# Fitting a minibinder to the strands of a DUF3127 protein

The binder covers a surface of β-strands and adjoining loops, where exposed aromatic and aliphatic side chains lie among lysines, arginines and glutamates. This surface belongs to a DUF3127 domain-containing protein from the Bacteroidota/Chlorobiota group, and the binder is a helical protein of 92 residues. Every structure here is computed, and every binding outcome is inferred from those models without measurement.

Target sequence: MNYELTGKLVEKFDTQKIGENFQKREFILEIVDNRNGTEYTDYIKFQLVKDKCGVLDNYDMNQDIKVNFNIRGRKFDKEGKTTYFTNLEAWKIEKMVPLRQ

Starting binder: ESLVERFERRVRSMSPEKLMNILMSYMTLIEEALEKKGGKEARERFEEALRDIAAYMVSGEDKEEYLKALDELIKLLSKYMSDDFEKLFESQ

Predicted complex (target, then binder):
């Protein structure tokens, strides 16, 4: 599943290198949604893997960015004993393009 | 203590919840590494071990199957992953 979200880059974590092509980097996007005069804020954690980890270095803290990502869901079920996990994997980051100045 | 022995001790000392959270945080990378080095069979064995670990996490039942799954997990990761992966469990 392929999605986009726009928000403010509020946290960049260090790249975790485990092996030569085995690395991960997490970041947090702050998303503000205004509904019926009420502001709702979400902090969403994304992960970049492999060669995508370095892309984050091109973006500054508190910059508005657009994140393209996949949702990865895992189900583990054995004899009715069931567990689910969800991860957000970013594959592209872009600058927010202003509509008109 | 060797790196493999330290890795085994660390994995066996974790709660099943903590172990699963670490593994899921790196799931994409682990599956790709296992499949690259040990083929589809290694990836499937990993997923099967995870099913047993997750079942024990939810129910607390079938501890023998859980312990076998830990053995399988340790075997797969030690055989097919870099030594640096073992350090990850130490930092969590």
């Amino acid at each position: 599943m392929n999605y986009e979200l726009t928000g403010k880059l509020v946290e960049k974590f260090d790249t975790q290198k485990i092996g030569e092509n085995f690395q991960k980097r997490e970041f947090i996007l702050e998303i503000v949604d205004n509904r019926n005069g009420t502001e709702y804020t979400d902090y969403i954690k994304f992960q970049l893997v492999k060669d995508k980890c370095g892309v984050l270095d091109n973006y500054d803290m508190n910059q508005d960015i657009k994140v393209n990502f996949n949702i990865r869901g895992r189900k583990f079920d054995k004899e009715g004993k069931t567990t689910y996990f969800t991860n957000l994997e970013a594959w592209k980051i872009e600058k927010m393009v202003p509509l008109r100045q | 203590e060797s790196l493999v022995e330290r890795f085994e001790r660390r994995v066996r000392s974790m709660s099943p919840e903590k172990l699963m959270n670490i593994l899921m945080s790196y799931m994409t990378l682990i599956e790709e590494a296992l499949e690259k080095k040990g083929g589809k069979e290694a990836r499937e064995r990993f997923e099967e071990a995870l099913r047993d670990i997750a079942a024990y996490m939810v129910s607390g039942e079938d501890k023998e199957e859980y312990l076998k799954a830990l053995d399988e997990l340790i075997k797969l990761l030690s055989k097919y992953m870099s030594d640096d992966f073992e350090k990850l469990f130490e930092s969590q």

Each step makes substitutions in the parent sequence, the best design so far, and is judged against it.

## 1. M20G and F85Q

Binder Met20, in helix 2, rests on target Phe76 and Phe85, while the binder's own Phe85, in helix 5, grazes target Ile18. The predicted call on this pair: far worse.

Neither new residue holds a contact, and binder Met24 loses its backbone hydrogen bond to target Asn87. Glycine probably uncovers the aromatic rings and loosens the helix, though F85Q may also contribute.

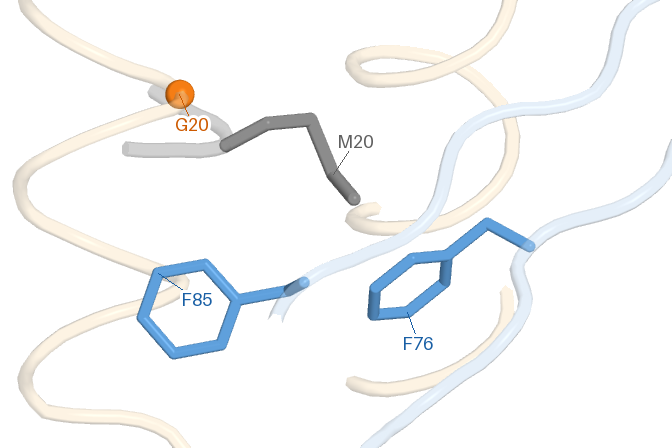
M20G beside target Phe76 and Phe85, with the old side chain gray, the new one orange and target residues blue. Here and below, any dashes link polar atoms that lie close in one sampled model; some don't hold up in repeat predictions, and the text doesn't count them.

## 2. E31K and A54V

Binder Glu31, in helix 2, forms a salt bridge with target Arg74, and Ala54, in helix 3, sits against target Phe76. With both substitutions introduced, predicted affinity falls sharply.

The variant cannot be placed reliably on the target. Lysine would face a like charge and branched valine could crowd the ring, so either may be responsible.

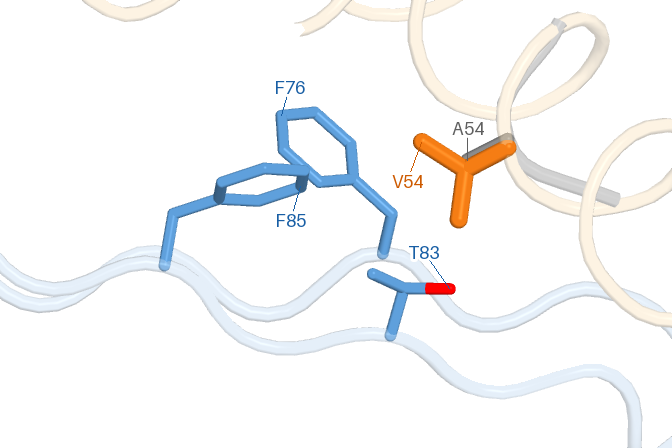
A54V, laid onto the parent's pose, near target Phe76, Thr83 and Phe85.

## 3. A55M and E61R

Binder Ala55 touches target Lys81, with which the loop residue Glu61 forms a salt bridge. For this variant, binding is expected to decrease.

Met55 reaches target Phe76, Asp77, Lys78 and Lys81, but Arg61 finds no partner, and binder Asp62 also loses its bridge to Lys81. The lost charge pairing plausibly outweighs the added packing.

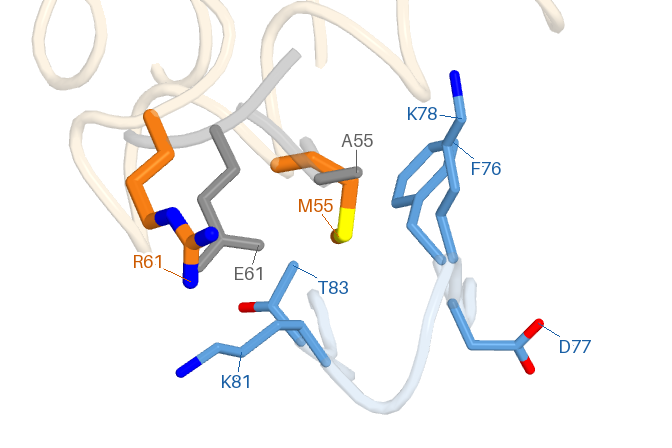
A55M and E61R near target Phe76, Asp77, Lys78 and Lys81.

## 4. Y26D and A54M

Binder Tyr26 lies across target Ile18 and Lys24, and Ala54 meets target Phe76. By prediction, this variant should bind far less tightly than the parent sequence.

No dependable pose emerges. Aspartate cannot supply a ring's broad nonpolar face, and methionine may not fit in alanine's space.

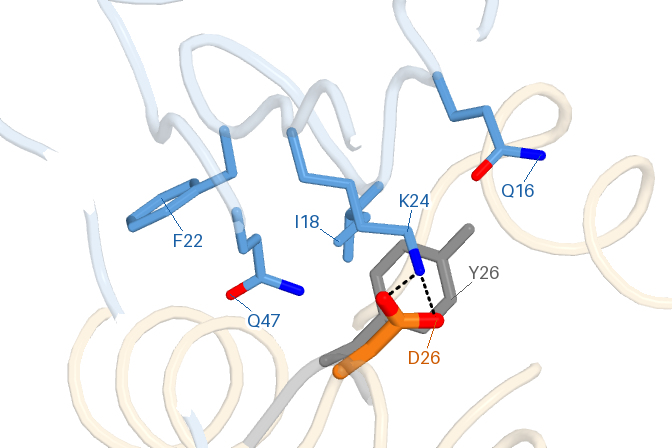
Y26D near target Gln16, Ile18, Phe22 and Lys24.

## 5. A33Y and L88I

Binder Ala33, in helix 2, touches target Phe22, and Leu88, in helix 5, touches target Ile18. The computed call: far better.

Tyr33 spreads over target Ile18, Gly19 and Phe22, and binder Lys36 now meets Phe22 too. Ile88 only brushes the target. The larger ring covering exposed nonpolar surface is the likelier cause, although it is not tested alone. Both substitutions enter the parent sequence.

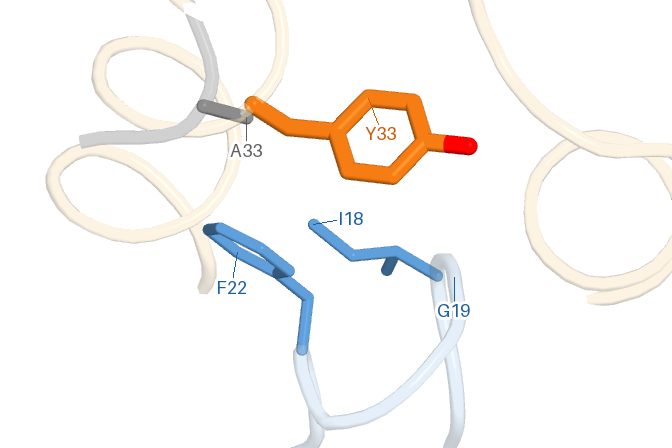
A33Y with target Ile18, Gly19 and Phe22.

## 6. V58H and E61W

Binder Val58 rests against target Thr83, and Glu61 pairs with target Lys81. With these substitutions, modelled affinity drops steeply.

His58 contacts Lys81 instead, Trp61 lies against target Glu79, and binder Met57 loses target Thr83 and Phe85. The bulky rings probably unseat the end of helix 3, besides costing a salt bridge.

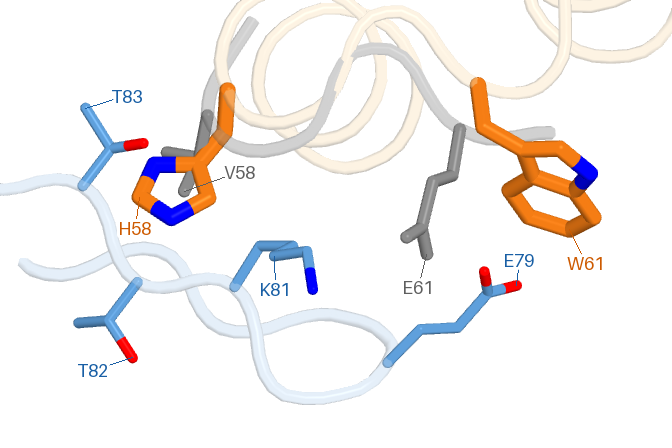
V58H and E61W near target Glu79, Lys81 and Thr83.

## 7. D84I and I88R

In helix 5, binder Asp84 leans on target Lys17, while Ile88 skims target Gln16, Lys17 and Ile18. Binding is expected to weaken relative to the parent sequence.

Ile84 reaches target Ile18 and Phe22, but binder Tyr33 loses Ile18, and Arg88 scarcely engages. The new packing may merely displace the old, and added positive charge may suit this lysine-rich surface poorly.

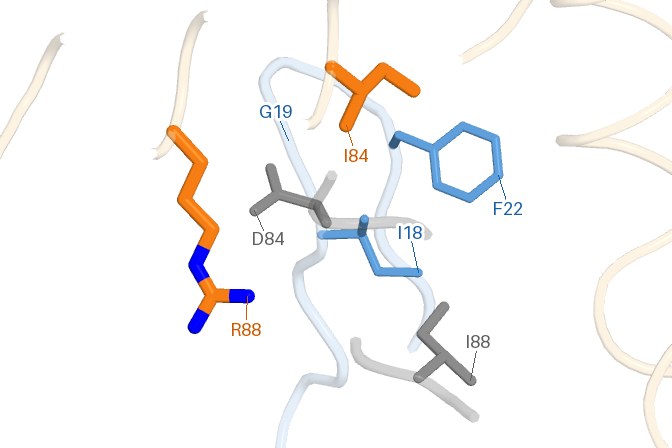
D84I and I88R near target Ile18, Gly19 and Phe22, with the old binder laid onto the new pose.

## 8. M24S and S25Y

Binder Met24 contacts target Arg74, Phe76 and Phe85, with a backbone hydrogen bond to Asn87. Ser25 hydrogen-bonds to target Lys24 and Gln47. The models say this variant should bind much less tightly.

Ser24 keeps Phe85 and Asn87 but loses Arg74 and Phe76. Tyr25 gains target Glu26 and Lys45, yet its hydrogen bond to Gln47 goes. Thinner cover on Phe76 and crowding at position 25 are both plausible costs.

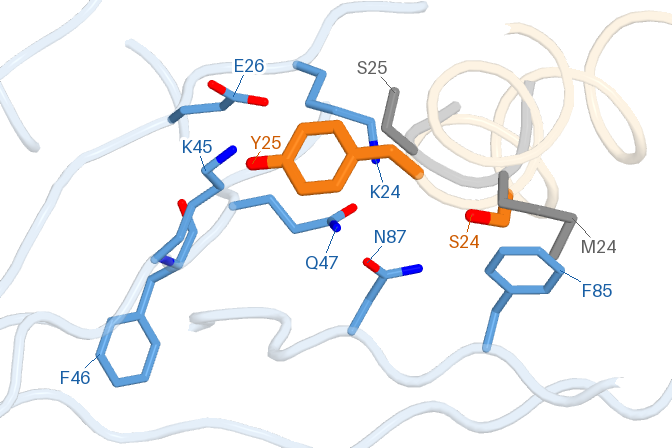
M24S and S25Y near target Lys24, Glu26, Lys45, Gln47, Phe85 and Asn87.

## 9. M20W and I88W

Binder Met20 covers target Phe76 and Phe85, while Ile88 lightly touches the strand bearing target Ile18. The predicted call: no real difference.

Trp20 leaves both rings and just reaches target Thr83, whereas Trp88 settles on Ile18. Loss and gain may cancel, or Met20's contacts may be dispensable. The parent sequence stays.

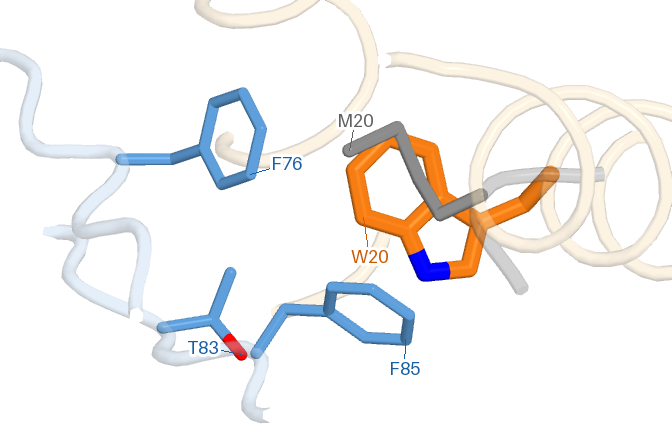
M20W near target Phe76, Thr83 and Phe85.

## 10. S25D and T28M

Binder Ser25 hydrogen-bonds to target Lys24 and Gln47. Thr28, bonded to target Glu89 at the start, has no lasting contact in the current parent. With this pair introduced, predicted affinity rises.

Asp25 keeps the backbone bond to Gln47 and forms a salt bridge with target Lys45, despite the like charge of nearby target Glu26. Met28 lies against target Arg72, whose long hydrocarbon stem can accommodate a nonpolar neighbor. Either could explain the gain, and both are carried forward.

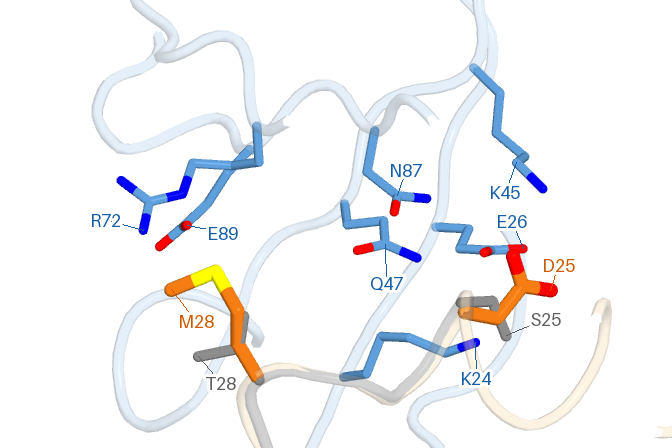
S25D and T28M near target Glu26, Lys45, Gln47 and Arg72.

## 11. S82N and D84Q

Binder Ser82, in a loop, hydrogen-bonds to the backbone of target Ile18, and Asp84 touches target Lys17 and Ile18. Here binding is expected to decrease.

Both replacements preserve those contacts, so the local picture explains little. Removing a negative charge beside Lys17 is one possible cost.

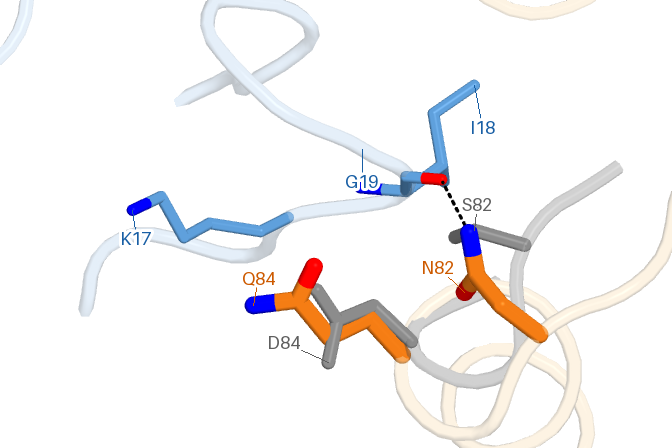
S82N and D84Q beside target Lys17, Ile18 and Gly19.

## 12. K36E and M57F

Binder Lys36 lies against target Phe22, and Met57 against target Thr83. This variant should, by computation, bind far more weakly than its parent.

Glu36 still touches Phe22, but Phe57 makes no stable contact, and binder Met20 loses target Phe76 and Phe85. A rigid ring may disturb packing that flexible methionine allows, though the charge reversal could also matter.

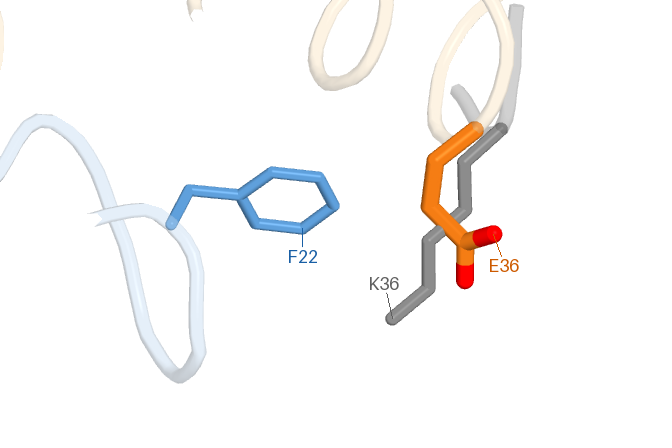
K36E beside target Phe22.

## 13. R51K and A54L

Binder Arg51 grazes target Phe76, Asp77 and Lys78, and Ala54 sits on Phe76. The modelled call: far worse.

Lys51 touches Phe76, and Leu54 reaches both it and target Phe85. However, binder Met20 loses both rings and Met24 loses Phe76. Leucine seems to wedge its neighbors away, which fits the poor predictions for the valine and methionine variants.

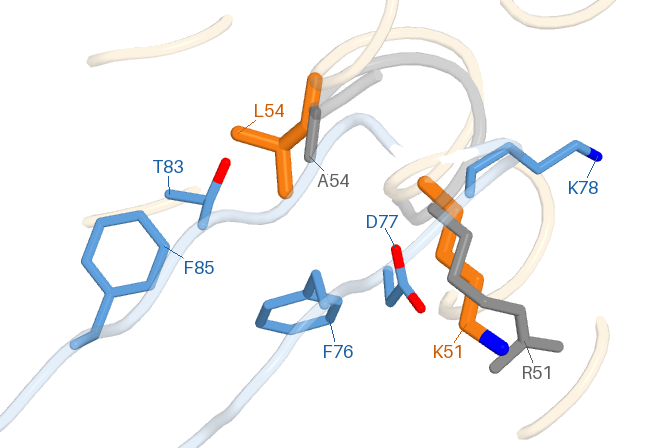
R51K and A54L near target Phe76, Lys78 and Phe85.

## 14. L29A and D83K

Binder Leu29 nestles among target Ile18, Phe22, Gln23, Lys24, Val49 and Lys50, whereas Asp83 has no regular target partner. With these substitutions, computed affinity falls a long way.

Ala29 keeps only Ile18 and Phe22, and binder Glu32, Tyr33 and Lys36 all lose Phe22. Lys83 stays unengaged, so the likely cause is the loss of a leucine that anchors helix 2.

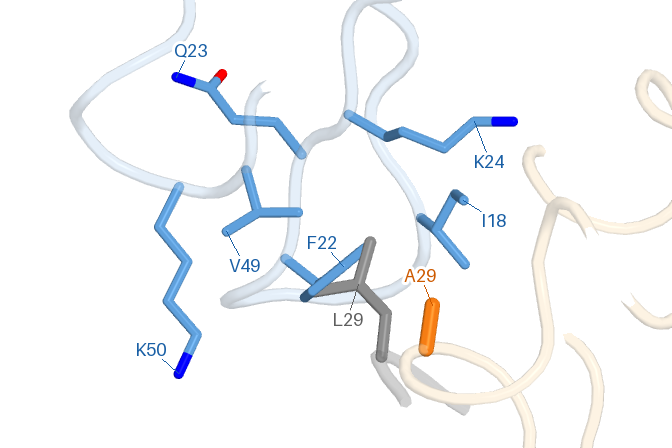
L29A among target Ile18, Phe22, Lys24, Val49 and Lys50.

## 15. M24T and D25S

Binder Met24 rests on target Phe76 and Phe85, and Asp25 bonds to target Lys45 and Gln47. Binding is expected to stay about level with the parent sequence.

Thr24 retains both rings and makes a backbone bond to target Asn87. Ser25 trades the salt bridge for a hydrogen bond to target Lys24. This hints that Met28 mattered more in step 10, although Thr24 could be compensating. Neither substitution is kept.

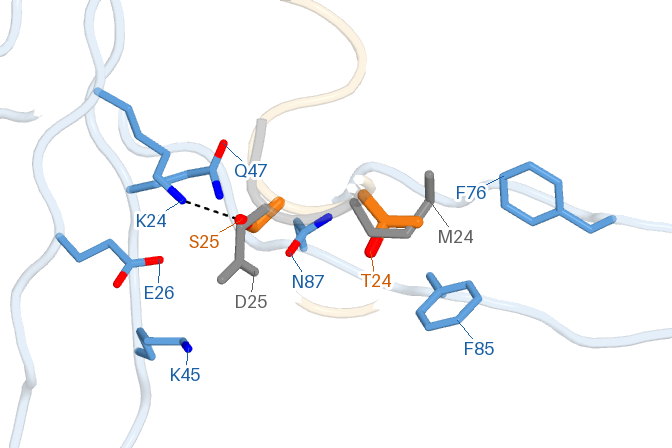
M24T and D25S near target Lys24, Lys45, Gln47, Phe76, Phe85 and Asn87.

## 16. K63E and D84E

Binder Lys63, in helix 4, makes no persistent target contact, while Asp84 touches target Lys17 and Ile18. In the models, this variant should bind much less tightly.

Glu63 remains unengaged, and Glu84 keeps only Lys17. Such small contact changes do not account for so large a drop.

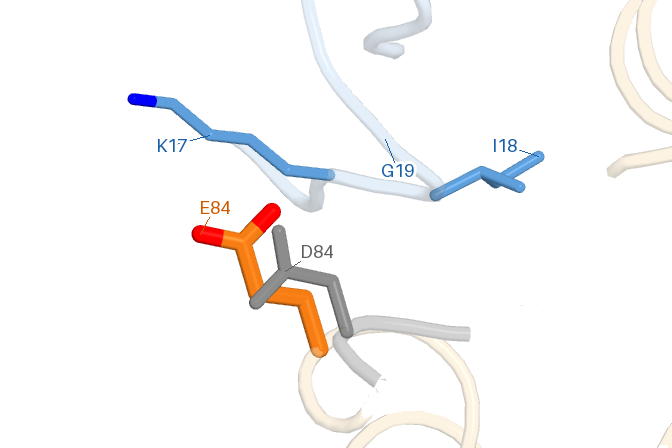
D84E near target Lys17, Ile18 and Gly19.

## 17. E32Y and D84E

Binder Glu32 touches target Phe22 and forms a salt bridge with target Lys50, and Asp84 lies by target Lys17 and Ile18. The predicted call: far worse.

Tyr32 keeps Phe22 but cannot replace the salt bridge, and Glu84 only brushes Lys17. Both changes may contribute.

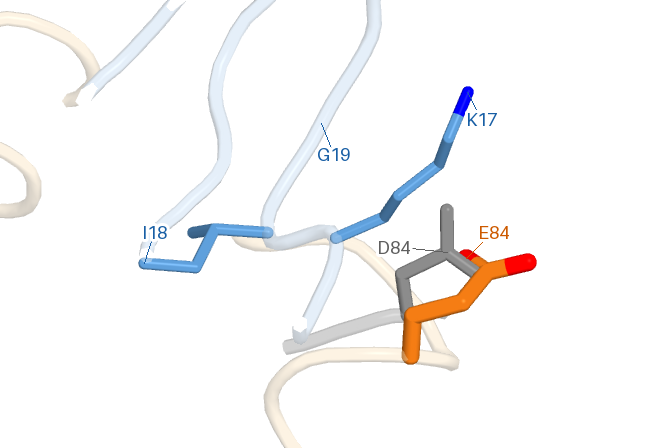
D84E beside target Lys17, Ile18 and Gly19.

## 18. R43V and D84E

Binder Arg43, in helix 3, holds no target contact, while Asp84 meets target Lys17 and Ile18. With this pair introduced, predicted affinity falls sharply.

Val43 is likewise unengaged, and Glu84 keeps only Ile18. Every D84E variant fares poorly, suggesting that aspartate's length matters as well as its charge. It might cap the start of helix 5, although D84E is never tested alone.

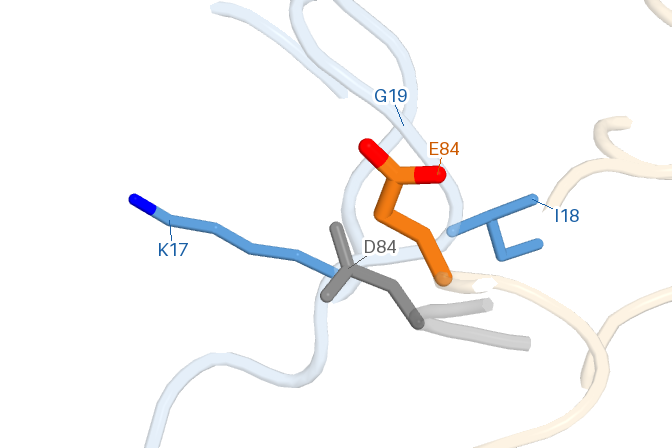
D84E with target Lys17, Ile18 and Gly19.

## What this target wants

The best design comes from step 10 and carries S25D, T28M, A33Y and L88I. It has a confidently modelled interface and is predicted to bind far better than the starting binder.

Final binder: ESLVERFERRVRSMSPEKLMNILMDYMMLIEEYLEKKGGKEARERFEEALRDIAAYMVSGEDKEEYLKALDELIKLLSKYMSDDFEKIFESQ

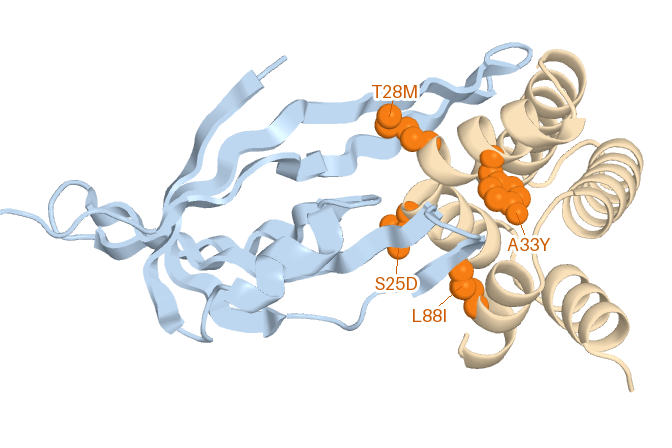
The final complex, with the target pale blue, the binder pale orange and side chains that differ from the start as orange spheres.

The predictions favor close coverage of two nonpolar patches. Around target Ile18 and Phe22, they favor leucine at binder position 29 and aromatic rings at 26 and 33. At target Phe76 and Phe85, they favor methionine at binder position 20, methionine or threonine at 24, and a small alanine at 54. Binder Met57 and Val58 suit target Thr83, and Met28 appears to suit target Arg72.

Around these patches, the favored binder offers acids to the target's basic residues: Glu31 to Arg74, Glu32 to Lys50, and Glu61 and Asp62 to Lys81. Binder position 25 accepts serine or aspartate, position 84 fares best as aspartate, and position 88 seems tolerant of different nonpolar side chains.

Since the substitutions come in pairs, each preference is an inference. The predictions argue against enlarging binder Ala54, shrinking Leu29, placing rings at 25, 57 or 58, and removing the acids that face target lysines and arginines.